A binder for this site on a nucleotidyltransferase from Omnitrophica bacterium faces a mixed chemical problem. Greasy side chains lie close to acidic ones, and covering the former risks stripping water from the latter without offering a polar partner in return. The binder here is a nanobody, numbered sequentially along its chain, as is the target. All structures and binding effects described are computed predictions, not measurements.

Target sequence: MVKKAEEVDSLIKSFAEELKKEIPVQKIYLFGSYATGNPEPGSDIDLIVVSSFFAKGRHISHMQYLFRKASKISTLIEPIPATPSEVKNPDKRVFIGQIIKTAKSYNFALK

Starting nanobody: EVQLVESGGGVVQPGGSLRLSCVASRIILSLYYIAWYRQTPGNQRDWLATILISGRAFYADSVKGRFTVSRDNAKNTVYLQMNSLRPEDTALYYCRDFFSDYWGQGTLVTVSS

Predicted starting complex, target first:
């Protein structure tokens, strides 16, 4: 019912590989209950996807894109777009800056 | 242009409670990430809480355990329930769509004895 850490890691890596077919993926942050070690059955896999692709265009379009790609991997994935600049110097006054303090990071080698 | 309207602010004593409302007229709020912020005089706006499309909520350390964000999809409204209020919670409170650069008028909360 609750997914194991290895399962979550595998889903995140599969999601990243699906995204890399079309956009650069610099980093993914896992946050929420799976990152804090308190998942319950049916908990979402909460992700921040860091890509320079998200620096232009509308955020709602980036969100729709990420949900569409996530649905190919798992419906539990709830992705949020972020840019490299938003995470490089995180602003404690905004959501992403607060959340990444306790997030688990997945770094990806660029091709 | 999307406009979110904050309401429910007022004057309360320390230890009291208030519930703030965030309403929109031209979007369906359940399709958006909604965040609450507050601003004290002379300072920048600080993030307090975010509710995701899934209904999951995340909180800044300063309010965790005292504030709760919720959503009523039938009323197209997001709430901020504030309990155990302290004088340092005195501020203008704003709700904002995560994807918008718009700021509303805010709703004033004053916590004083």
């Amino acid at each position: 019912m609750v997914k194991k850490a290895e399962e979550v890691d595998s889903l995140i890596k599969s999601f990243a590989e699906e995204l890399k077919k079309e956009i650069p993926v610099q980093k993914i942050y896992l946050f929420g209950s799976y990152a804090t070690g308190n998942p319950e059955p049916g908990s979402d896999i909460d992700l921040i996807v860091v890509s320079s692709f998200f620096a232009k265009g509308r955020h709602i379009s980036h969100m729709q894109y990420l949900f569409r790609k996530a649905s190919k991997i798992s419906t539990l994935i709830e992705p949020i777009p972020a840019t490299p600049s938003e995470v490089k110097n995180p602003d404690k006054r905004v959501f992403i800056g607060q959340i990444i303090k306790t997030a688990k990071s997945y770094n990806f080698a660029l091709k | 242009e999307v406009q979110l309207v904050e309401s429910g602010g007022g004057v309360v004593q320390p230890g009291g409670s208030l519930r703030l409302s965030c309403v929109a007229s031209r979007i369906i709020l359940s399709l958006y990430y909604i965040a609450w912020y507050r601003q004290t005089p002379g300072n920048q706006r600080d993030w307090l809480a975010t509710i995701l499309i899934s209904g999951r909520a995340f909180y800044a350390d300063s309010v965790k355990g005292r504030f709760t964000v919720s959503r009523d999809n039938a009323k197209n409204t997001v709430y901020l329930q504030m309990n155990s209020l302290r004088p340092e919670d005195t501020a203008l409170y704003y709700c904002r769509d995560f994807f918008s650069d718009y700021w509303g008028q805010g709703t004033l909360v004053t916590v004083s004895s």

At the outset, the nanobody's CDR2 loop lies against the target's Asp44, Asp46 and Glu78 and a hydrophobic patch including Phe31 and Phe95. CDR1 and CDR3 reach target Met63 and Ile80, while the framework holds target Arg93. Each round mutates the baseline, the best nanobody so far.

Round 1 combines p.Tyr33Asp in CDR1 with p.Phe58Tyr in CDR2, and the variant is predicted to perform far worse than the baseline. No reliable pose emerges, so only the old contacts can guide us. Binder Tyr33 lies against target Met63 and Ile80 and hydrogen-bonds to Glu78. Aspartate would plausibly bring negative charge near that glutamate, although the accompanying mutation prevents a firm assignment of blame.

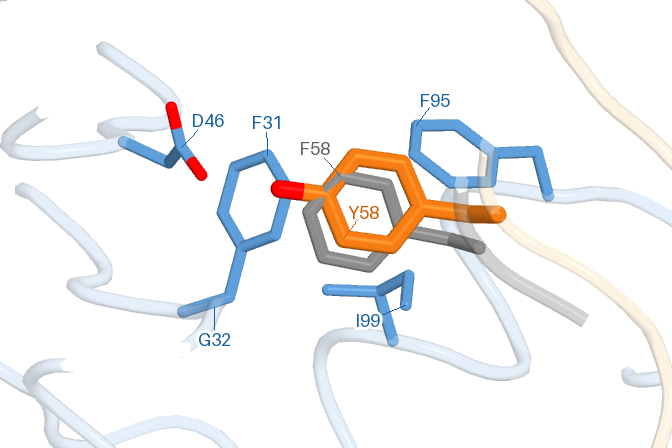
Close-up of p.Phe58Tyr with target Phe31, Asp46 and Phe95, showing the old side chain in gray, the new one in orange and target residues in blue. Each close-up shows one of several predicted models, with close polar atoms joined by dashes; a bond that most other predictions lack is treated as absent in the text.

If p.Ser54Asn in CDR2 and p.Phe99Thr in CDR3 are introduced in round 2, the predicted verdict is impairment. Again the placement is uncertain. Binder Ser54 hydrogen-bonds to target Asp44 and Glu78, and binder Phe99 covers target His59 and Met63. Altered hydrogen-bond geometry or the loss of the ring could be responsible.

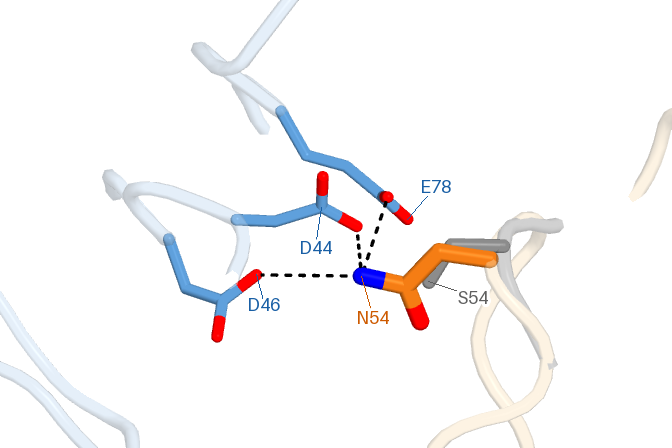
The p.Ser54Asn mutation with target Asp44, Asp46 and Glu78.

With p.Tyr33Asn and p.Ser54Lys in place in round 3, the binder is predicted to outbind the baseline. Binder Lys54 forms a salt bridge with target Asp44, hydrogen-bonds to the backbone of Thr75 and lies along Phe67 and Glu78, keeping the backbone bond to Glu78. Binder Asn33 only grazes target Met63 and Ile80, while binder Leu52 gains contact with Ile80. A flexible cation suits this acidic corner and may outweigh the lost tyrosine contacts. Both mutations are carried forward.

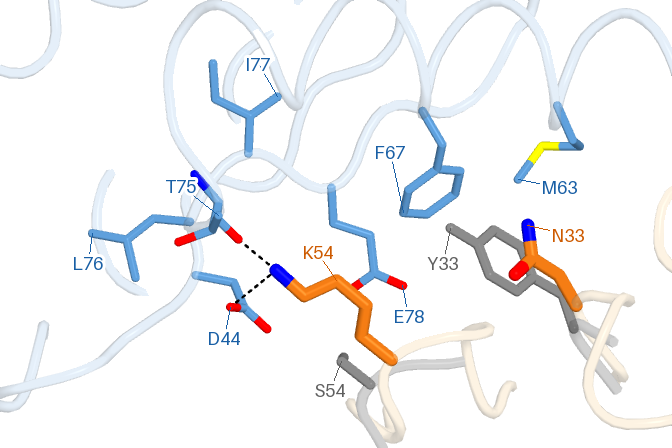
The p.Ser54Lys and p.Tyr33Asn mutations with target Asp44, Met63, Thr75 and Glu78.

Against the target, round 4's CDR3 variant, p.Phe98Glu with p.Phe99Tyr, performs better than the baseline in prediction. Binder Glu98 still touches target Phe95 but gives up Ile80, and binder Tyr99 keeps target His59 but gives up Ile96. These contacts do not explain the gain. Both mutations join the baseline.

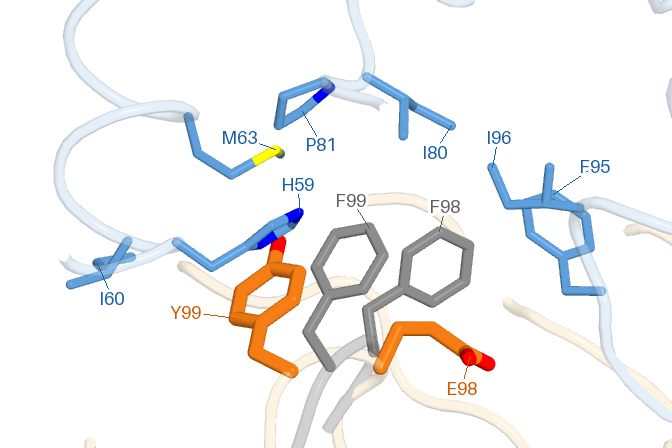
The p.Phe99Tyr and p.Phe98Glu mutations with target His59, Ile80, Phe95 and Ile96.

Introducing p.Ile53Asp in CDR2 and p.Tyr99Phe in round 5 brings a large predicted impairment. Binder Ile53 touches target Met63 and Phe67 and makes a backbone hydrogen bond to Glu78. Aspartate keeps only Phe67 and puts like charge near Glu78, and binder Lys54 loses its salt bridge. Repulsion is the likely culprit, since binder Phe99 keeps target His59 and adds Ile80.

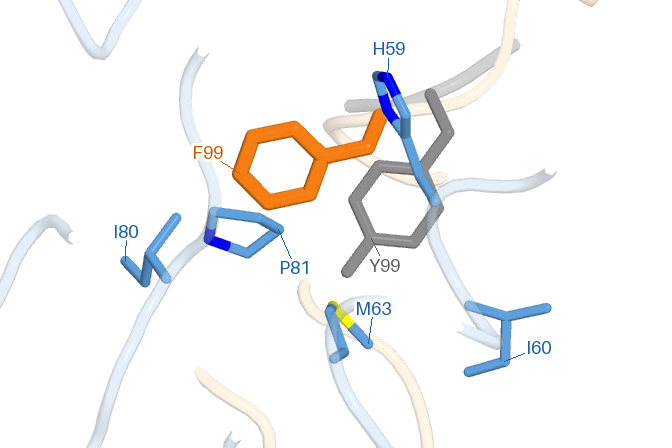
The p.Tyr99Phe mutation with target His59, Met63 and Ile80.

Carrying p.Leu52Tyr and p.Phe58Tyr, both in CDR2, the round 6 binder is expected to underperform the baseline badly. No trustworthy pose results. In the baseline, binder Leu52 nestles among target Phe31, Glu78, Ile80 and Phe95, and binder Phe58 shares Phe31 and Phe95. Enlarging both may overcrowd one patch.

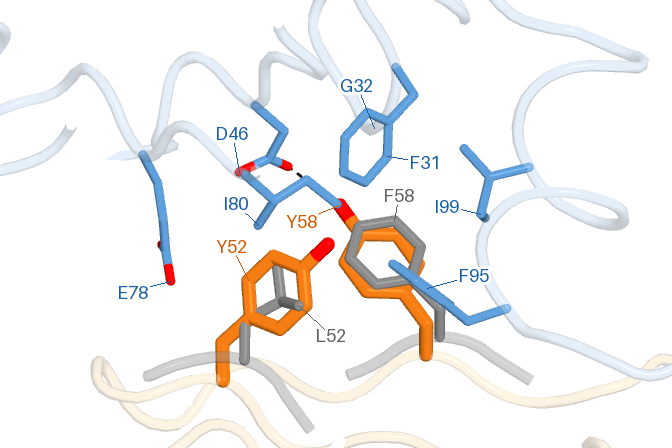
The p.Phe58Tyr and p.Leu52Tyr mutations with target Phe31, Asp46, Glu78 and Phe95.

The p.Leu52Phe and p.Lys54Arg variant of round 7 is predicted to perform far worse than the baseline. Locally, little looks amiss: binder Phe52 keeps leucine's partners, and binder Arg54 keeps the salt bridge to target Asp44 while bonding to the backbone of Thr75, Leu76 and Ile77. However, binder Ile53 loses target Met63 and its backbone bond to Glu78, and binder Phe58 loses target Phe95. The added bulk may displace the loop.

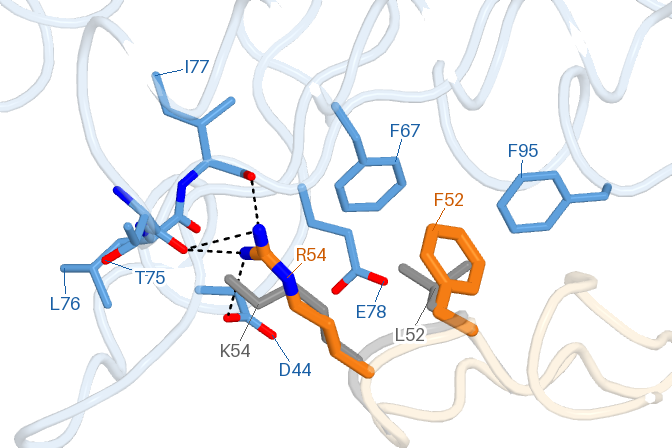
The p.Lys54Arg and p.Leu52Phe mutations with target Asp44, Thr75, Glu78 and Phe95.

If p.Leu31Ile in CDR1 and p.Tyr99Phe are made in round 8, the computed verdict is essentially no change. Binder Ile31 sits more firmly against target Ile60 than leucine does, and binder Phe99 adds target Ile80 and Ile96 to His59. These extra contacts bring no evident benefit, and the baseline stays. The result also strengthens the suspicion against the aspartate in round 5.

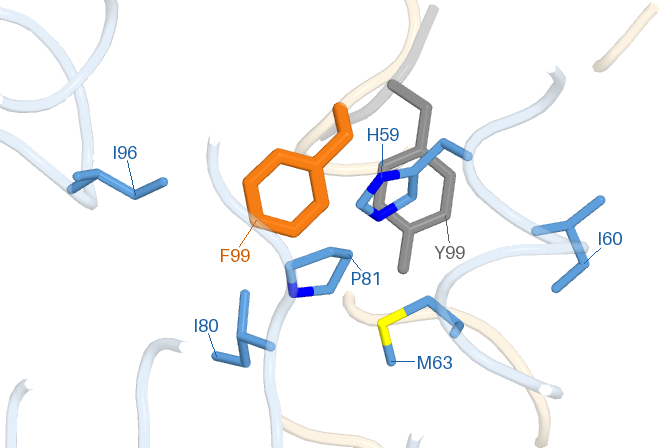
The p.Tyr99Phe mutation with target His59, Ile80 and Ile96.

With p.Lys54Leu and p.Phe58Leu, the binder in round 9 is predicted to underperform the baseline. Binder Leu54 still lies against target Asp44 and Glu78 but cannot form the salt bridge or the bond to Thr75. Binder Leu58 keeps target Phe31, Phe95 and Ile99 but misses Gly32. Covering carboxylates with hydrocarbon probably costs something, as may losing the flat ring.

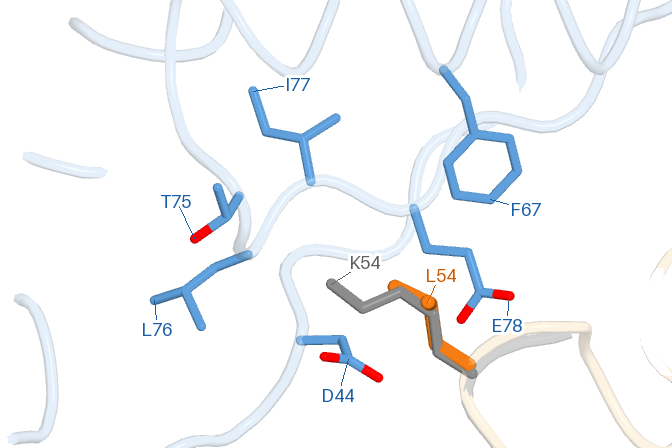
The p.Lys54Leu mutation with target Asp44, Phe67, Thr75 and Glu78.

Round 10 pairs p.Thr50Val in CDR2 with p.Phe58Leu, and modelled performance is far worse than the baseline's. Binder Val50 touches target Phe95 just as threonine does. Binder Leu58 now misses both target Gly32 and Ile99, and binder Leu52 loses target Phe95. Coverage of the hydrophobic patch seems to thin, though the lost threonine hydroxyl might also matter.

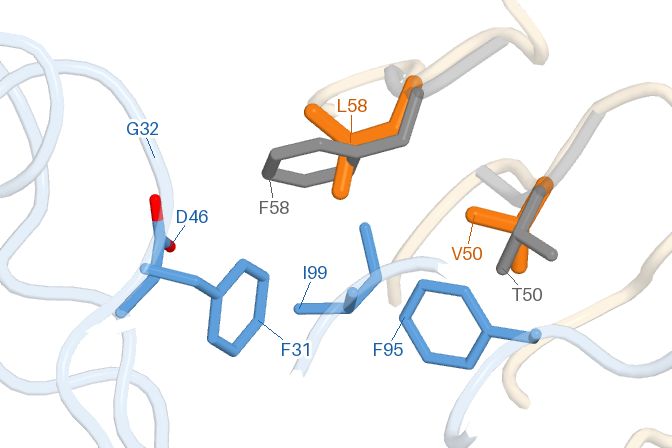
The p.Phe58Leu and p.Thr50Val mutations with target Phe31, Gly32, Phe95 and Ile99.

When p.Leu31Trp and p.Tyr99Leu enter in round 11, predicted binding is about unchanged. Binder Trp31 reaches target Ile60 and Gln64, where leucine only brushes Ile60. Binder Leu99 keeps target His59 and adds Pro81. Both positions seem to accommodate quite different shapes, but neither mutation is retained.

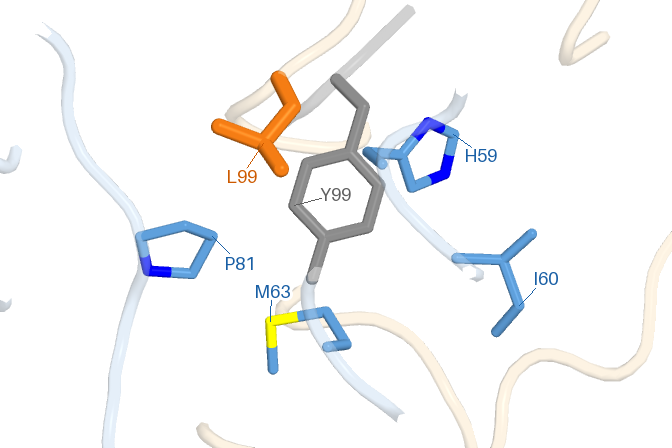
The p.Tyr99Leu mutation with target His59, Met63 and Pro81.

With p.Tyr32Arg in CDR1 and p.Tyr99Leu, round 12's binder is expected to roughly match the baseline. Binder Arg32 rests against target Ile60 as tyrosine does, and binder Leu99 touches target His59, Met63 and Pro81. Arginine's hydrocarbon stem can plausibly stand in for a ring if its charge stays in water. The baseline is unchanged.

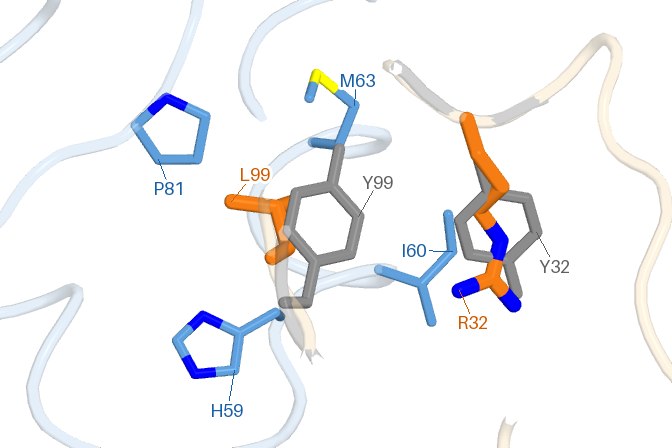
The p.Tyr99Leu and p.Tyr32Arg mutations with target His59, Ile60 and Met63.

Against the target, the p.Asn33Thr and p.Phe58Trp variant of round 13 fares far worse than the baseline in prediction. Binder Asn33 grazes target Met63, Glu78 and Ile80, whereas threonine grazes only Met63. Binder Trp58 keeps all of phenylalanine's partners. Such small contact changes leave the large drop unexplained.

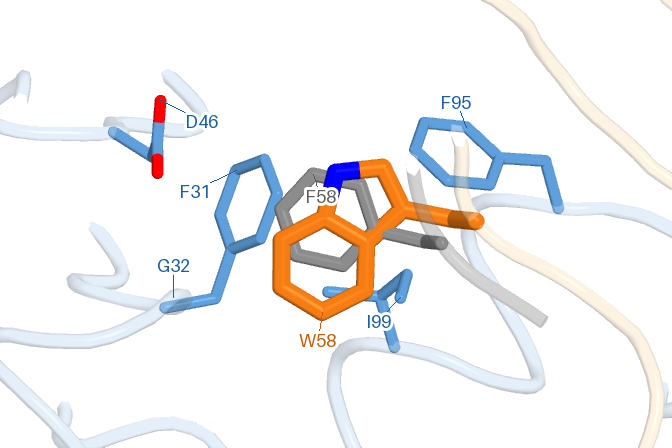
The p.Phe58Trp mutation with target Phe31, Gly32, Phe95 and Ile99.

If p.Asn33Leu and p.Phe58Tyr are introduced in round 14, the predicted verdict is improvement. Binder Leu33 turns glancing contacts with target Met63 and Ile80 into proper hydrophobic packing. Binder Tyr58 retains the ring's contacts and adds a hydrogen bond to target Asp46. Binder Leu52 also gains target Asp46, and binder Ile53 gains contact with target Glu78. Both mutations are carried forward. Tyr58 also appears in rounds 1 and 6, so those losses probably reflect its partner mutations or their combination with it.

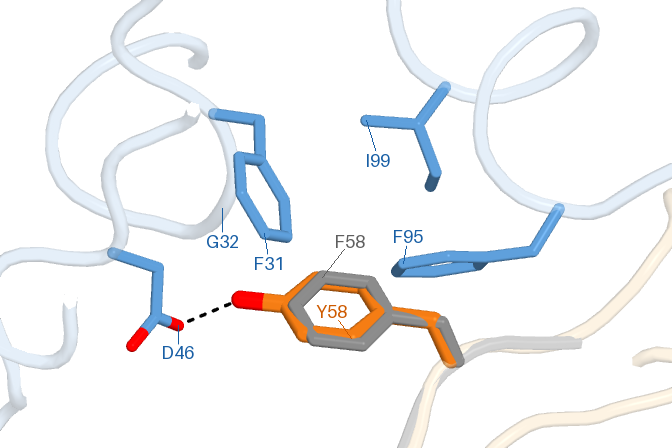
The p.Phe58Tyr mutation with target Phe31, Gly32, Asp46, Phe95 and Ile99.

With p.Ile53His and p.Tyr58Asn in round 15, the binder is predicted to fall far short of the baseline. Binder His53 keeps target Met63, Phe67 and the backbone bond, but no longer packs against Glu78. Binder Asn58 loses target Gly32, Phe95 and the bond to Asp46, and binder Leu52 loses target Asp46, Ile80 and Phe95. A small amide seems a poor replacement for a ring spanning this patch.

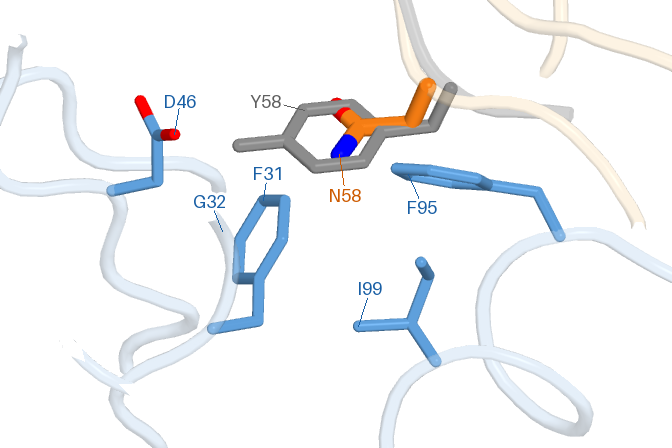
The p.Tyr58Asn mutation with target Phe31, Gly32, Asp46 and Phe95.

The round 16 variant, p.Leu52Phe with p.Tyr58Phe, is modelled as far worse than the baseline. Both new side chains lose target Asp46, and binder Phe58 also loses target Phe95. Binder Arg56 gains a salt bridge to target Asp46, which evidently does not compensate. As in round 7, Phe52 coincides with the binder's residue 58 losing target Phe95, suggesting that the rings compete for room.

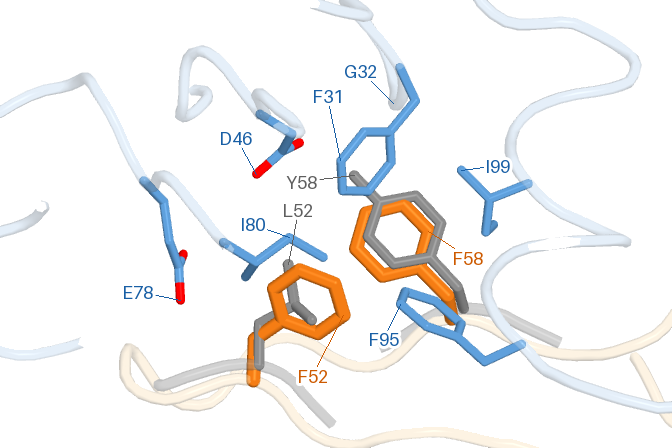
The p.Leu52Phe and p.Tyr58Phe mutations with target Phe31, Asp46 and Phe95.

Making p.Leu52Phe and p.Ile53Val in round 17 gives a large predicted impairment. Binder Phe52 again loses target Asp46. The shorter binder Val53 keeps target Phe67 and the backbone bond but no longer packs against Met63 or Glu78. Every aromatic tried at binder position 52 accompanies a steep drop, which suggests a size limit, although none is tested alone.

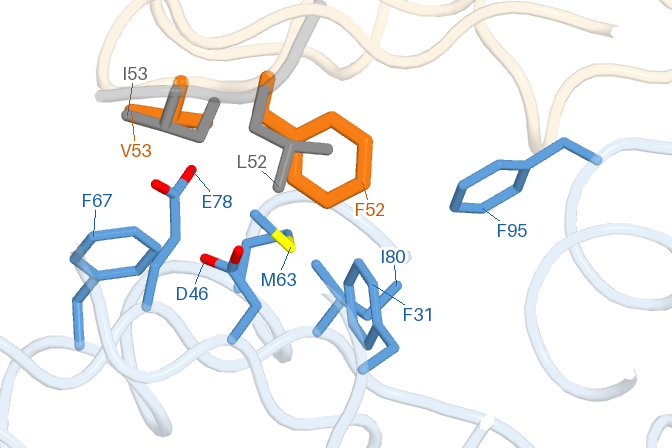
The p.Leu52Phe and p.Ile53Val mutations with target Asp46, Met63, Phe67 and Glu78.

With p.Leu33Tyr and p.Lys54Ser restoring the starting residues in round 18, the binder is expected to underperform the baseline by a wide margin. Binder Tyr33 touches target Met63, Glu78 and Ile80 and bonds to the backbone of Pro79. Binder Ser54 hydrogen-bonds to target Asp44 and Glu78, but the salt bridge and the Thr75 bond vanish. Binder Leu52 loses target Asp46 and Ile80. Losing the charge and crowding Leu52 with tyrosine could each contribute.

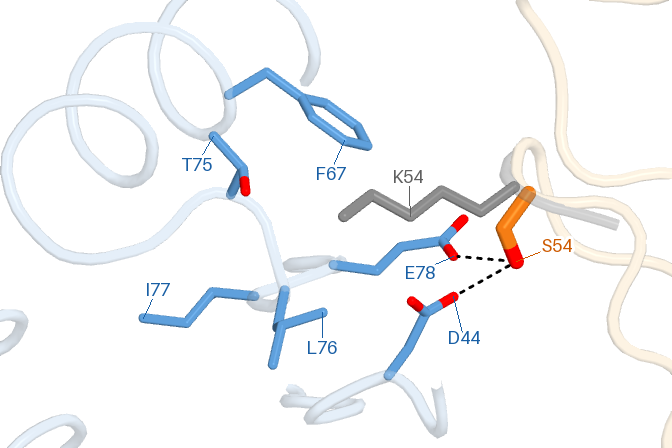
The p.Lys54Ser mutation with target Asp44, Thr75 and Glu78.

The best design overall is the round 14 nanobody, carrying p.Tyr33Leu, p.Ser54Lys, p.Phe58Tyr, p.Phe98Glu and p.Phe99Tyr relative to the start. It is predicted to bind far better than the starting design, with a confidently modelled interface.

Final nanobody: EVQLVESGGGVVQPGGSLRLSCVASRIILSLYLIAWYRQTPGNQRDWLATILIKGRAYYADSVKGRFTVSRDNAKNTVYLQMNSLRPEDTALYYCRDEYSDYWGQGTLVTVSS

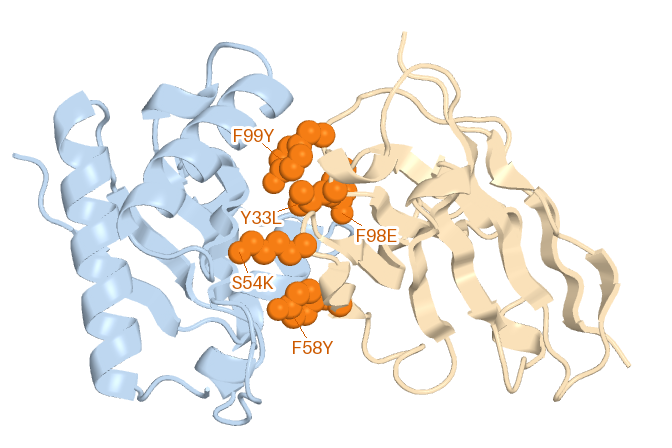
The whole final complex, with the target in pale blue, the binder in pale orange and side chains that differ from the start as orange spheres.

What the predictions favor is a closely fitted CDR2, bearing in mind that mutations always come in pairs and individual credit is inferred. They favor leucine at binder position 52, amid target Phe31, Ile80 and Phe95, and isoleucine at 53, against target Met63 and Phe67 with a backbone bond to Glu78. Position 54 suits lysine, which meets target Asp44 and the Thr75 backbone. Position 58 suits tyrosine, covering the hydrophobic patch while offering a hydroxyl to target Asp46. In CDR1, leucine at 33 fits target Met63 and Ile80.

Binder positions 31, 32 and 99 look more tolerant, and Glu98 is retained without a clear explanation. The binder's framework residues Gln44, Asp46 and Trp47 hold target Arg93 in both the starting and final models, but are never varied. The predictions argue against acidic residues at binder positions 33 and 53 near target Glu78, aromatic bulk at 52, and replacing the ring at 58 with a smaller side chain.